Target, a UDP-glucose/GDP-mannose dehydrogenase C-terminal domain-containing protein from Flavobacteriales: MIRRNILINGAEVLVLGITFKENCNDVRNSHAVDVVRGLEEFGCRVTVCDPWADGEEVRREYGIESVGRIPDGMKYDAIVLTVAHREFTDLDPAEYRKDNAVVFDIKGLWPRTLVDGRL

Starting minibinder, 93 residues: GYSAKLYADIAFAIAILLRSGDNKGLFRLAREFLRIRIELADEKDDKEALKELLERLRKLRKEFEEIENEEVREQLNKAAEEAEKEIKELLNQ

Here is the predicted structure of the unmutated complex.
Amino acid sequence: MIRRNILINGAEVLVLGITFKENCNDVRNSHAVDVVRGLEEFGCRVTVCDPWADGEEVRREYGIESVGRIPDGMKYDAIVLTVAHREFTDLDPAEYRKDNAVVFDIKGLWPRTLVDGRL
Amino acid sequence: GYSAKLYADIAFAIAILLRSGDNKGLFRLAREFLRIRIELADEKDDKEALKELLERLRKLRKEFEEIENEEVREQLNKAAEEAEKEIKELLNQ
């Protein structure tokens, strides 16, 4: 099956968190990686932001690039919260999303009024 | 915590939502599928809830047949078949 994605060059996705759990720097056994890899397989450009994770360790362990802060000036087609770090509590997804972006909160950190889905 | 498979399914559902664009019908279907996957993760020990989810999923799969984009239709059908199998296995425990 040839997957020629239709999300070509337009889908910017912000993934918040790559550590094992909230408020720690341990990146071993991260399930957020499954979200990142899945999105990349569908042709998304994924920005991973985790203020706790060591970017060199993430690259070494998973081959994934990560940053400690959300890049300035970027607006995203989707924002996915995968790890409920305390630094994300007061983050307003409206500052980083495009008008019709998908906001999905896997960990239930944000109020339901701010997200399109949560667990 | 939730399983790695659930996180991969969430990525899939988000990709489908992104591909729906302004197509309100497809967006509704993809969002409903995502809701079913989330509820399945929460209700895996409640057999009555699982039976209701199975019925909702089967109705949703019939609506998938109206999706014009063949690739999206095939991907959603495959994901729904796997979710249905998971529900049936849980009901047999």
């Amino acid at each position: 099956m040839i997957r020629r994605n239709i999300l070509i060059n337009g889908a910017e996705v912000l993934v918040l968190g790559i550590t094992f759990k909230e408020n720690c720097n341990d990146v071993r056994n991260s399930h957020a990686v499954d979200v990142v890899r899945g999105l990349e397989e569908f042709g998304c450009r994924v920005t991973v932001c985790d203020p706790w994770a060591d970017g060199e360790e993430v690259r070494r362990e998973y081959g994934i690039e990560s940053v400690g802060r959300i890049p300035d000036g970027m607006k995203y087609d989707a924002i996915v919260l995968t790890v409920a770090h305390r630094e994300f509590t007061d983050l307003d997804p409206a500052e980083y999303r495009k008008d019709n972006a998908v906001v999905f909160d896997i960990k239930g950190l944000w109020p339901r009024t701010l997200v399109d889905g949560r667990l | 915590g939730y399983s790695a498979k659930l996180y991969a399914d969430i990525a899939f559902a988000i990709a489908i939502l992104l591909r729906s664009g302004d197509n309100k019908g497809l967006f509704r279907l993809a969002r409903e599928f995502l809701r079913i996957r989330i509820e399945l993760a929460d209700e895996k020990d409640d057999k009555e809830a699982l039976k209701e989810l199975l019925e909702r999923l089967r109705k949703l799969r019939k609506e998938f047949e109206e999706i014009e984009n063949e690739e999206v239709r095939e991907q959603l059908n495959k994901a729904a078949e796997e979710a249905e199998k998971e529900i049936k296995e849980l009901l047999n425990q």

The site is a largely hydrophobic surface formed by a target helix (H31 to F42), neighbouring strands (A78, V80, V102, F104) and loops (I6, I106, L119). The binder lays helix 1 across it, supported by helix 2. Every structure and outcome here comes from computer prediction, not from an assay.

Each variant is compared with the parent, the best design so far. Residues belong to the binder unless marked as the target's.

## Variant 1

Problem: What does A4S+I14L do in helix 1?

Solution: Computed binding goes down sharply, and the starting design remains the parent. A4 only grazed target H31 and D34, while I14 sat against target L39, V80 and F104. The variant cannot be placed with confidence, so its contacts offer no explanation.

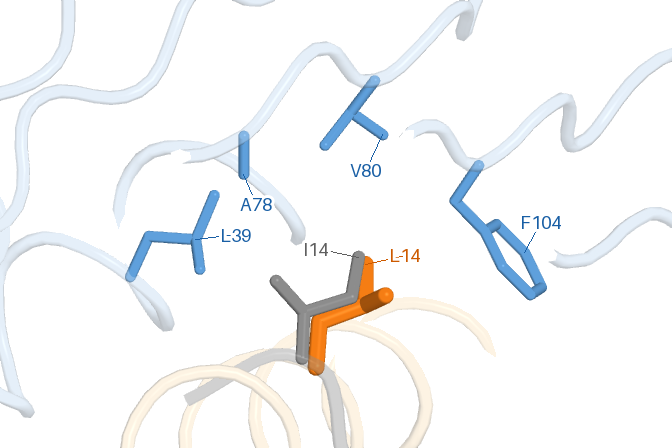
I14L near target L39, V80 and F104, with the old side chain gray, the new one orange and target residues blue. In every panel, a dashed line is a polar contact in that particular model; the description keeps to bonds found in a majority of the models.

## Variant 2

Problem: How does helix 1 respond to the larger side chains of A8R+A15V+L18M?

Solution: The variant is a better predicted binder and becomes the parent. Where A8 hardly reached target D34, R8 packs against it, hydrogen-bonds to its backbone and forms a salt bridge with target E41. V15 keeps target F42 and adds I8. Flexible M18 retains target D77 and A78 and extends to I8, V13 and V102. Charge pairing and fuller hydrophobic packing may both contribute.

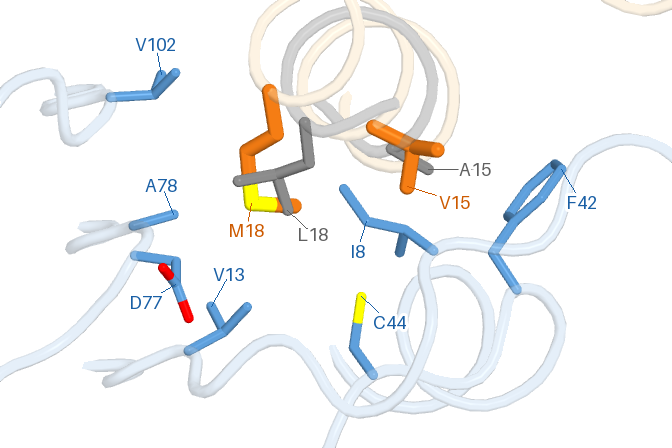
L18M and A15V with target I8, V13, F42, D77, A78 and V102.

## Variant 3

Problem: What follows from V72I+Q75N in helix 4?

Solution: The pair is predicted to be beneficial and is carried forward. I72 makes less contact with target I6 than valine did, and the shorter N75 keeps target I6 but loses N5. Elsewhere, R19 gains a hydrogen bond to the target L7 backbone, and A11 loses target V35. These contacts do not clearly explain the gain.

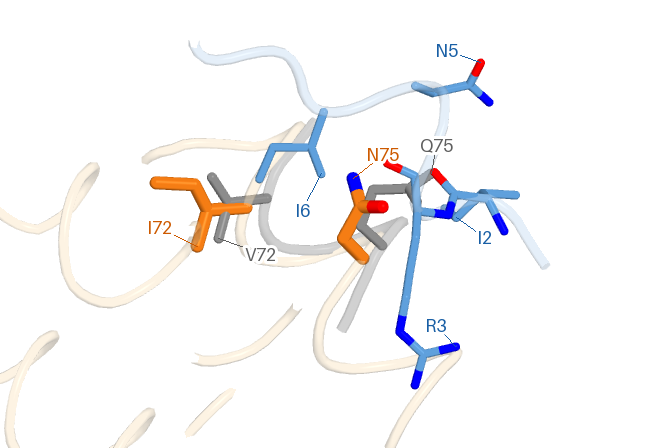
Q75N and V72I beside target N5 and I6.

## Variant 4

Problem: Does A4S+R19A in helix 1 change the prediction?

Solution: It is predicted to be neutral, so the parent stays. The S4 hydroxyl hydrogen-bonds to target D34, while A19 gives up arginine's bond to the target L7 backbone and most of its contact with target I8. The effects may cancel, or both may be small.

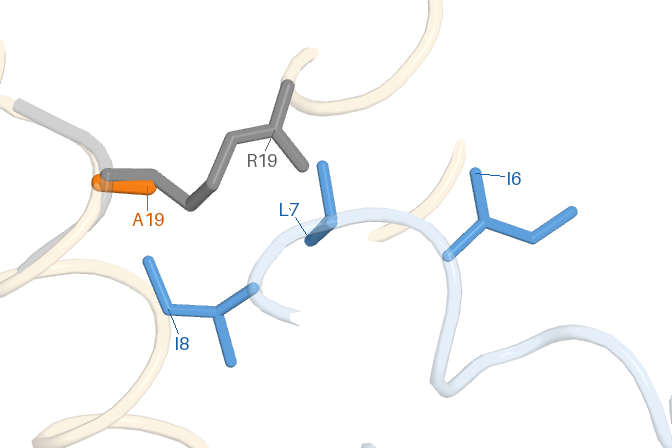
R19A beside target I6, L7 and I8.

## Variant 5

Problem: How does A4Y+R19T+N75L fare, across helices 1 and 4?

Solution: The calculation strongly disfavors it, and it is dropped. Y4, like alanine, just brushes target D34. T19 keeps target I8 but loses the L7 backbone bond, and L75 moves from target I6 to F42. R8 also loses its hydrogen bond to target D34. Since variant 4 tolerates losing R19, that loss alone seems an unlikely cause.

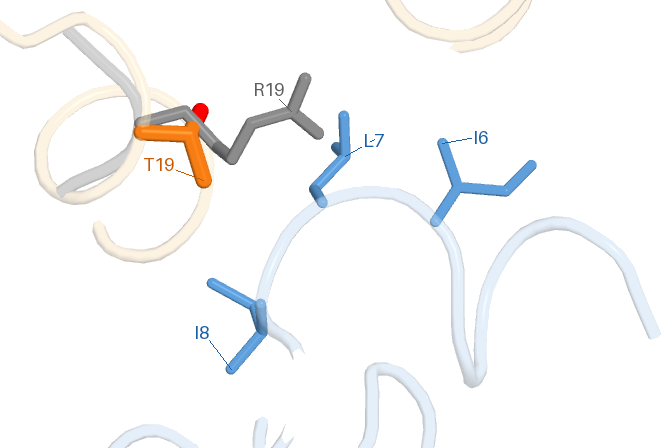
R19T next to target I6, L7 and I8.

## Variant 6

Problem: What happens with L17A in helix 1, combined with R31M+L34I in helix 2?

Solution: These mutations are expected to reduce affinity greatly and are not kept. A17 still touches target V102, but M31 loses arginine's slight contact with target D116, and I34 loses leucine's packing on target F104. The binder shifts, and F27 and I38 also lose contacts. Weakened support from helix 2 is a plausible cause.

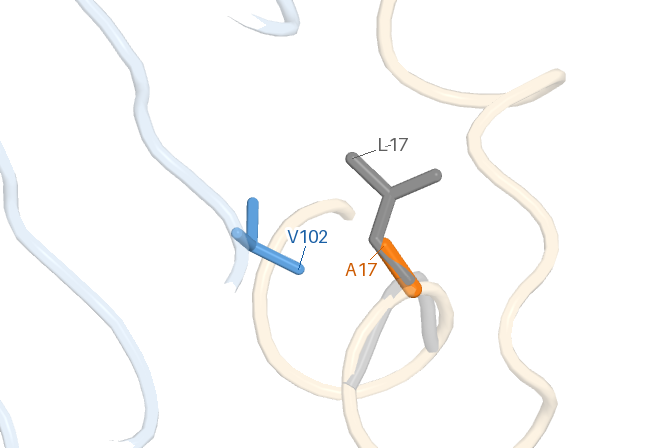
L17A facing target V102.

## Variant 7

Problem: What is the effect of K5Y+L34V, in helices 1 and 2?

Solution: Computed binding falls steeply, leaving the parent in place. Y5 removes a positive charge near target R3 and packs against target M1, which looks harmless. V34, however, leaves target F104 and only skims L119. Together with variant 6, this suggests that side chains branching close to the backbone substitute poorly for L34, though neither variant isolates that change.

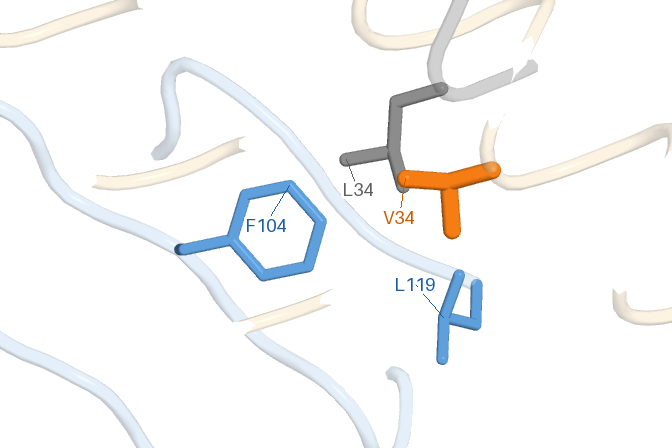
L34V near target F104 and L119.

## Variant 8

Problem: What does Y7P+R8K do to helix 1?

Solution: The result is a much poorer predicted binder and is discarded. Y7 lay against target H31 and V35, whereas P7 touches D34 and V35 as the binder shifts. K8 keeps the positive charge but none of arginine's steady contacts with target D34 and E41. Proline lacks the backbone NH that a helix needs, so distortion may compound those losses.

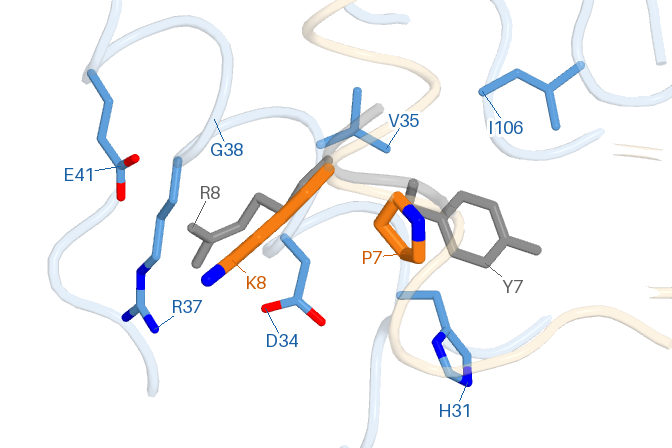
Y7P and R8K along target H31, D34, V35 and E41.

## Variant 9

Problem: How does I10F+N75V, in helices 1 and 4, compare with the parent?

Solution: It is predicted to be strongly deleterious, and the parent stands. F10 keeps target I106 and L119 but loses F104, perhaps because a flat ring fits less well than isoleucine. V75 still contacts target I6 but lacks asparagine's polar amide. Either mutation could be responsible.

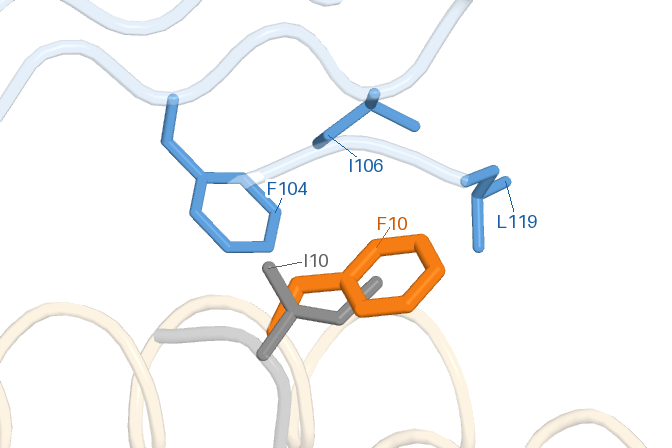
I10F among target F104, I106 and L119.

## Variant 10

Problem: What comes of R8P+A11L+R19N in helix 1, together with E82W in helix 4?

Solution: Computed binding drops a long way, and the set is rejected. No reliable binding position emerges. In the parent, R8 and E82 form salt bridges with target E41 and R3, R19 bonds to the target L7 backbone, and A11 nestles against target G38 and L39. Lost polar contacts, a proline within the helix and crowding by L11 are all possible causes.

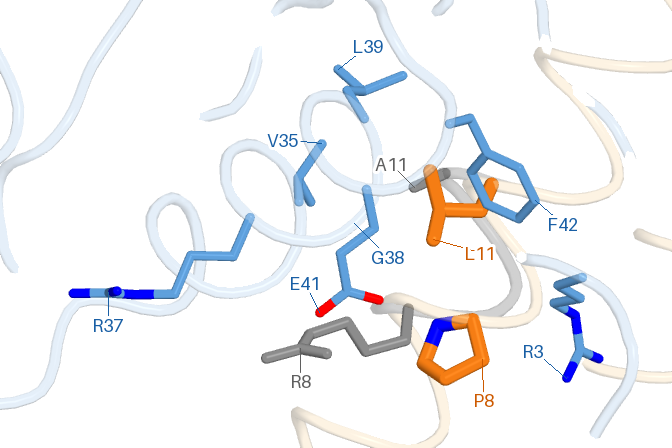
A11L and R8P, laid onto the parent's pose, with target G38, L39 and E41.

## Variant 11

Problem: What about A11G+I72Y, in helices 1 and 4?

Solution: This pair is heavily disfavored by the calculation and is left behind. The model finds no convincing placement. Glycine removes the methyl group that met target G38 and L39 and tends to loosen helices, while Y72 adds bulk where isoleucine scarcely touched target I6. With variant 10, this hints that alanine is the fitting size at position 11, though other mutations cloud both results.

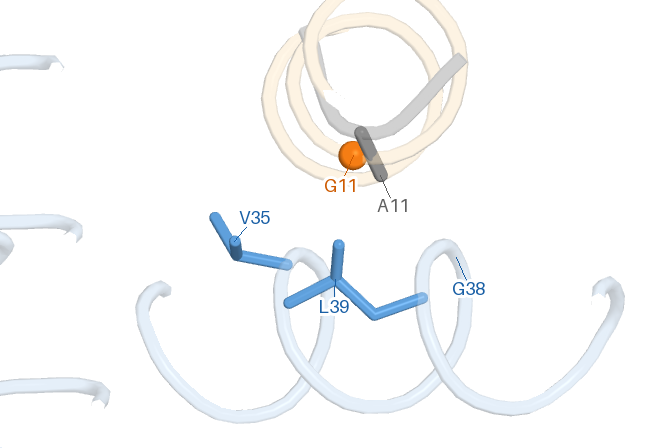
A11G opposite target V35, G38 and L39.

## Variant 12

Problem: How does the interface take L17V+F27M, in helices 1 and 2?

Solution: Computed binding goes up, and this variant becomes the parent. V17 preserves the contact with target V102. F27 packed only against target D116, whereas flexible M27 also reaches F104 and G117. N23 gains hydrogen bonds to the backbone of target N100 and A101, although R19 loses target L7 and I8. Closer seating of helix 2 may explain the gain.

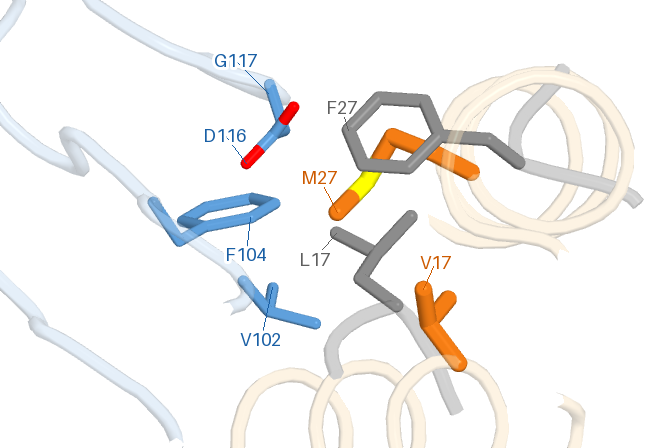
F27M and L17V with target V102, F104, D116 and G117, the old binder laid onto the new pose.

## Variant 13

Problem: What does A4S+I14L do on this parent?

Solution: The pair is predicted to be neutral and is not adopted. S4 hydrogen-bonds to target D34, L14 covers target V80 and F104 as isoleucine did, and I10 loses target L119. The same pair was strongly disfavored in variant 1, so contacts acquired since then may make the interface more tolerant.

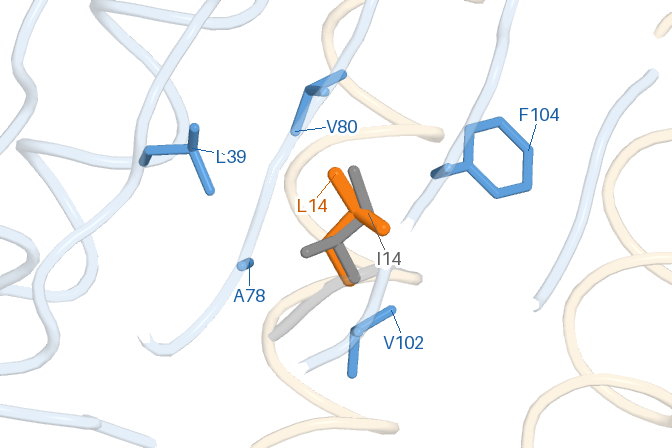
I14L with target L39, V80, V102 and F104.

## Variant 14

Problem: Does A4Y+R35L, in helices 1 and 2, make a difference?

Solution: Computed binding is about the same, and the parent is retained. Y4 only grazes target D34, and L35, like arginine, only grazes target L119. Both positions seem peripheral. Y2, Y7 and A11 each lose a contact without evident cost.

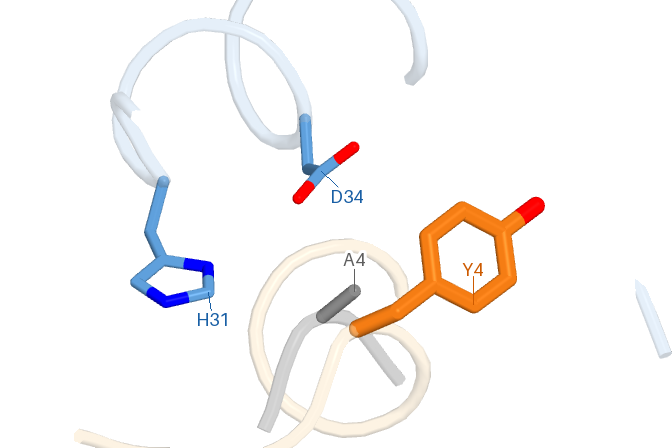
A4Y near target H31 and D34.

## Variant 15

Problem: How does A4E+F12H+R31F+E82D fare, spread over helices 1, 2 and 4?

Solution: It is expected to reduce affinity substantially and is set aside. E4 puts a negative charge beside target D34, and H12 offers target F42 a more polar ring. F31 loses arginine's hydrogen bond to the target R118 backbone, while position 82 has no steady contact before or after. The binder shifts. Repulsion and the lost bond are plausible contributors.

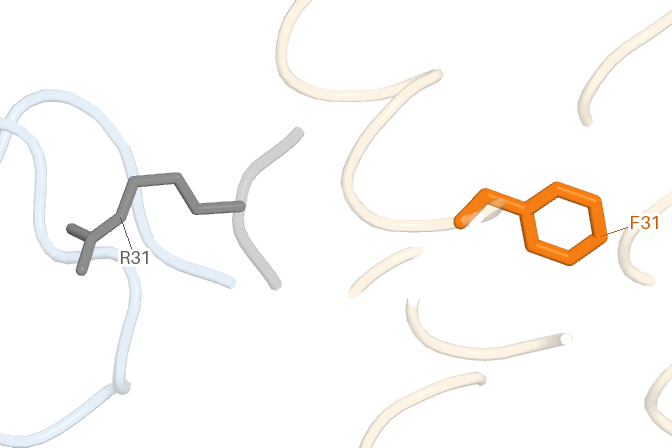
R31F, with the old binder laid onto the new pose and no target residue close enough to draw.

## Variant 16

Problem: What results from V17M+M27H, in helices 1 and 2?

Solution: The calculation is essentially indifferent, so the parent stays. H27 gives up methionine's packing on target F104, D116 and G117 and only brushes V102. M17 keeps target V102 and extends to F104 and D116. Methionine seems able to cover much of this patch from either helix.

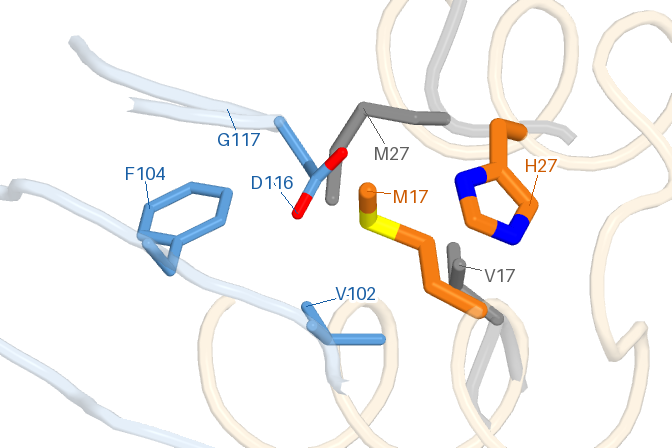
V17M and M27H around target V102, F104, D116 and G117.

## Variant 17

Problem: What is the effect of A4S+L6F+R37K+E74K, across helices 1, 2 and 4?

Solution: The set is expected to enhance affinity and is kept. S4 hydrogen-bonds to target D34. Where L6 had no steady contact, F6 packs against target L119, which Y2 releases. Positions 37 and 74 make no lasting target contact before or after. Y7 loses target I106, and R8 its backbone bond to target D34. Because A4S also appears in neutral variants, the F6 ring is a tempting explanation, but it is not tested alone.

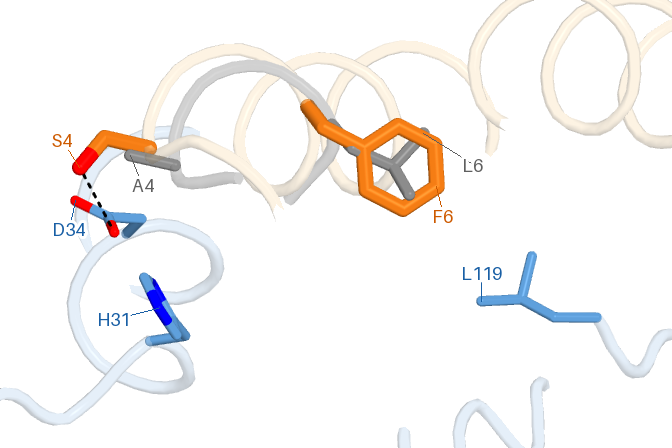
A4S and L6F with target H31, D34 and L119.

## What the target wants

Variant 17 is the best design overall, a far better predicted binder than the start, with a confidently modelled interface. It carries A4S+L6F+A8R+A15V+L17V+L18M+F27M+R37K+V72I+E74K+Q75N.

Final sequence: GYSSKFYRDIAFAIVIVMRSGDNKGLMRLAREFLRIKIELADEKDDKEALKELLERLRKLRKEFEEIENEEIRKNLNKAAEEAEKEIKELLNQ

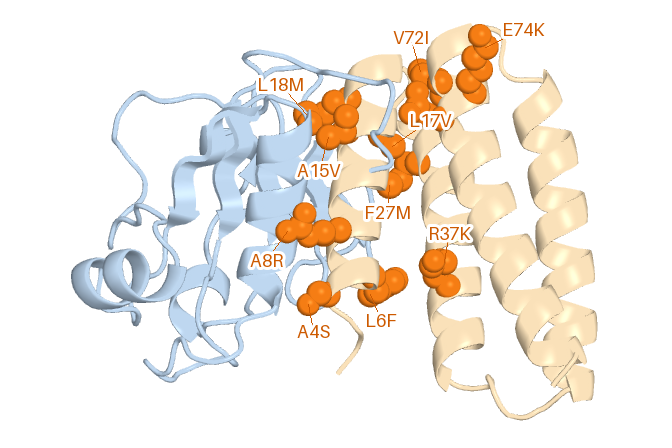
The final complex, target pale blue and binder pale orange, with side chains that differ from the start as orange spheres.

The predictions favor a hydrophobic face on helix 1. I10 and I14 cover target F104, small A11 sits against target G38 and L39, F12 and V15 meet target F42, and long, flexible M18 reaches from target I8 to V102. Aromatic F6 and Y7 rest on target L119 and the target helix, respectively. Helix 2 completes the surface with M27 on target F104 and L34 on target L119.

Around this core, the favored designs use polar side chains. R8 pairs with target E41, S4 bonds to target D34, and N23, R31 and N75 bond to the target backbone.

The predictions argue against proline in helix 1, resizing A11, a ring at position 10, isoleucine or valine at 34, hydrophobic replacements for R31 or N75, and a negative charge beside target D34. Each of these appears only alongside other mutations, so the individual warnings remain inferences.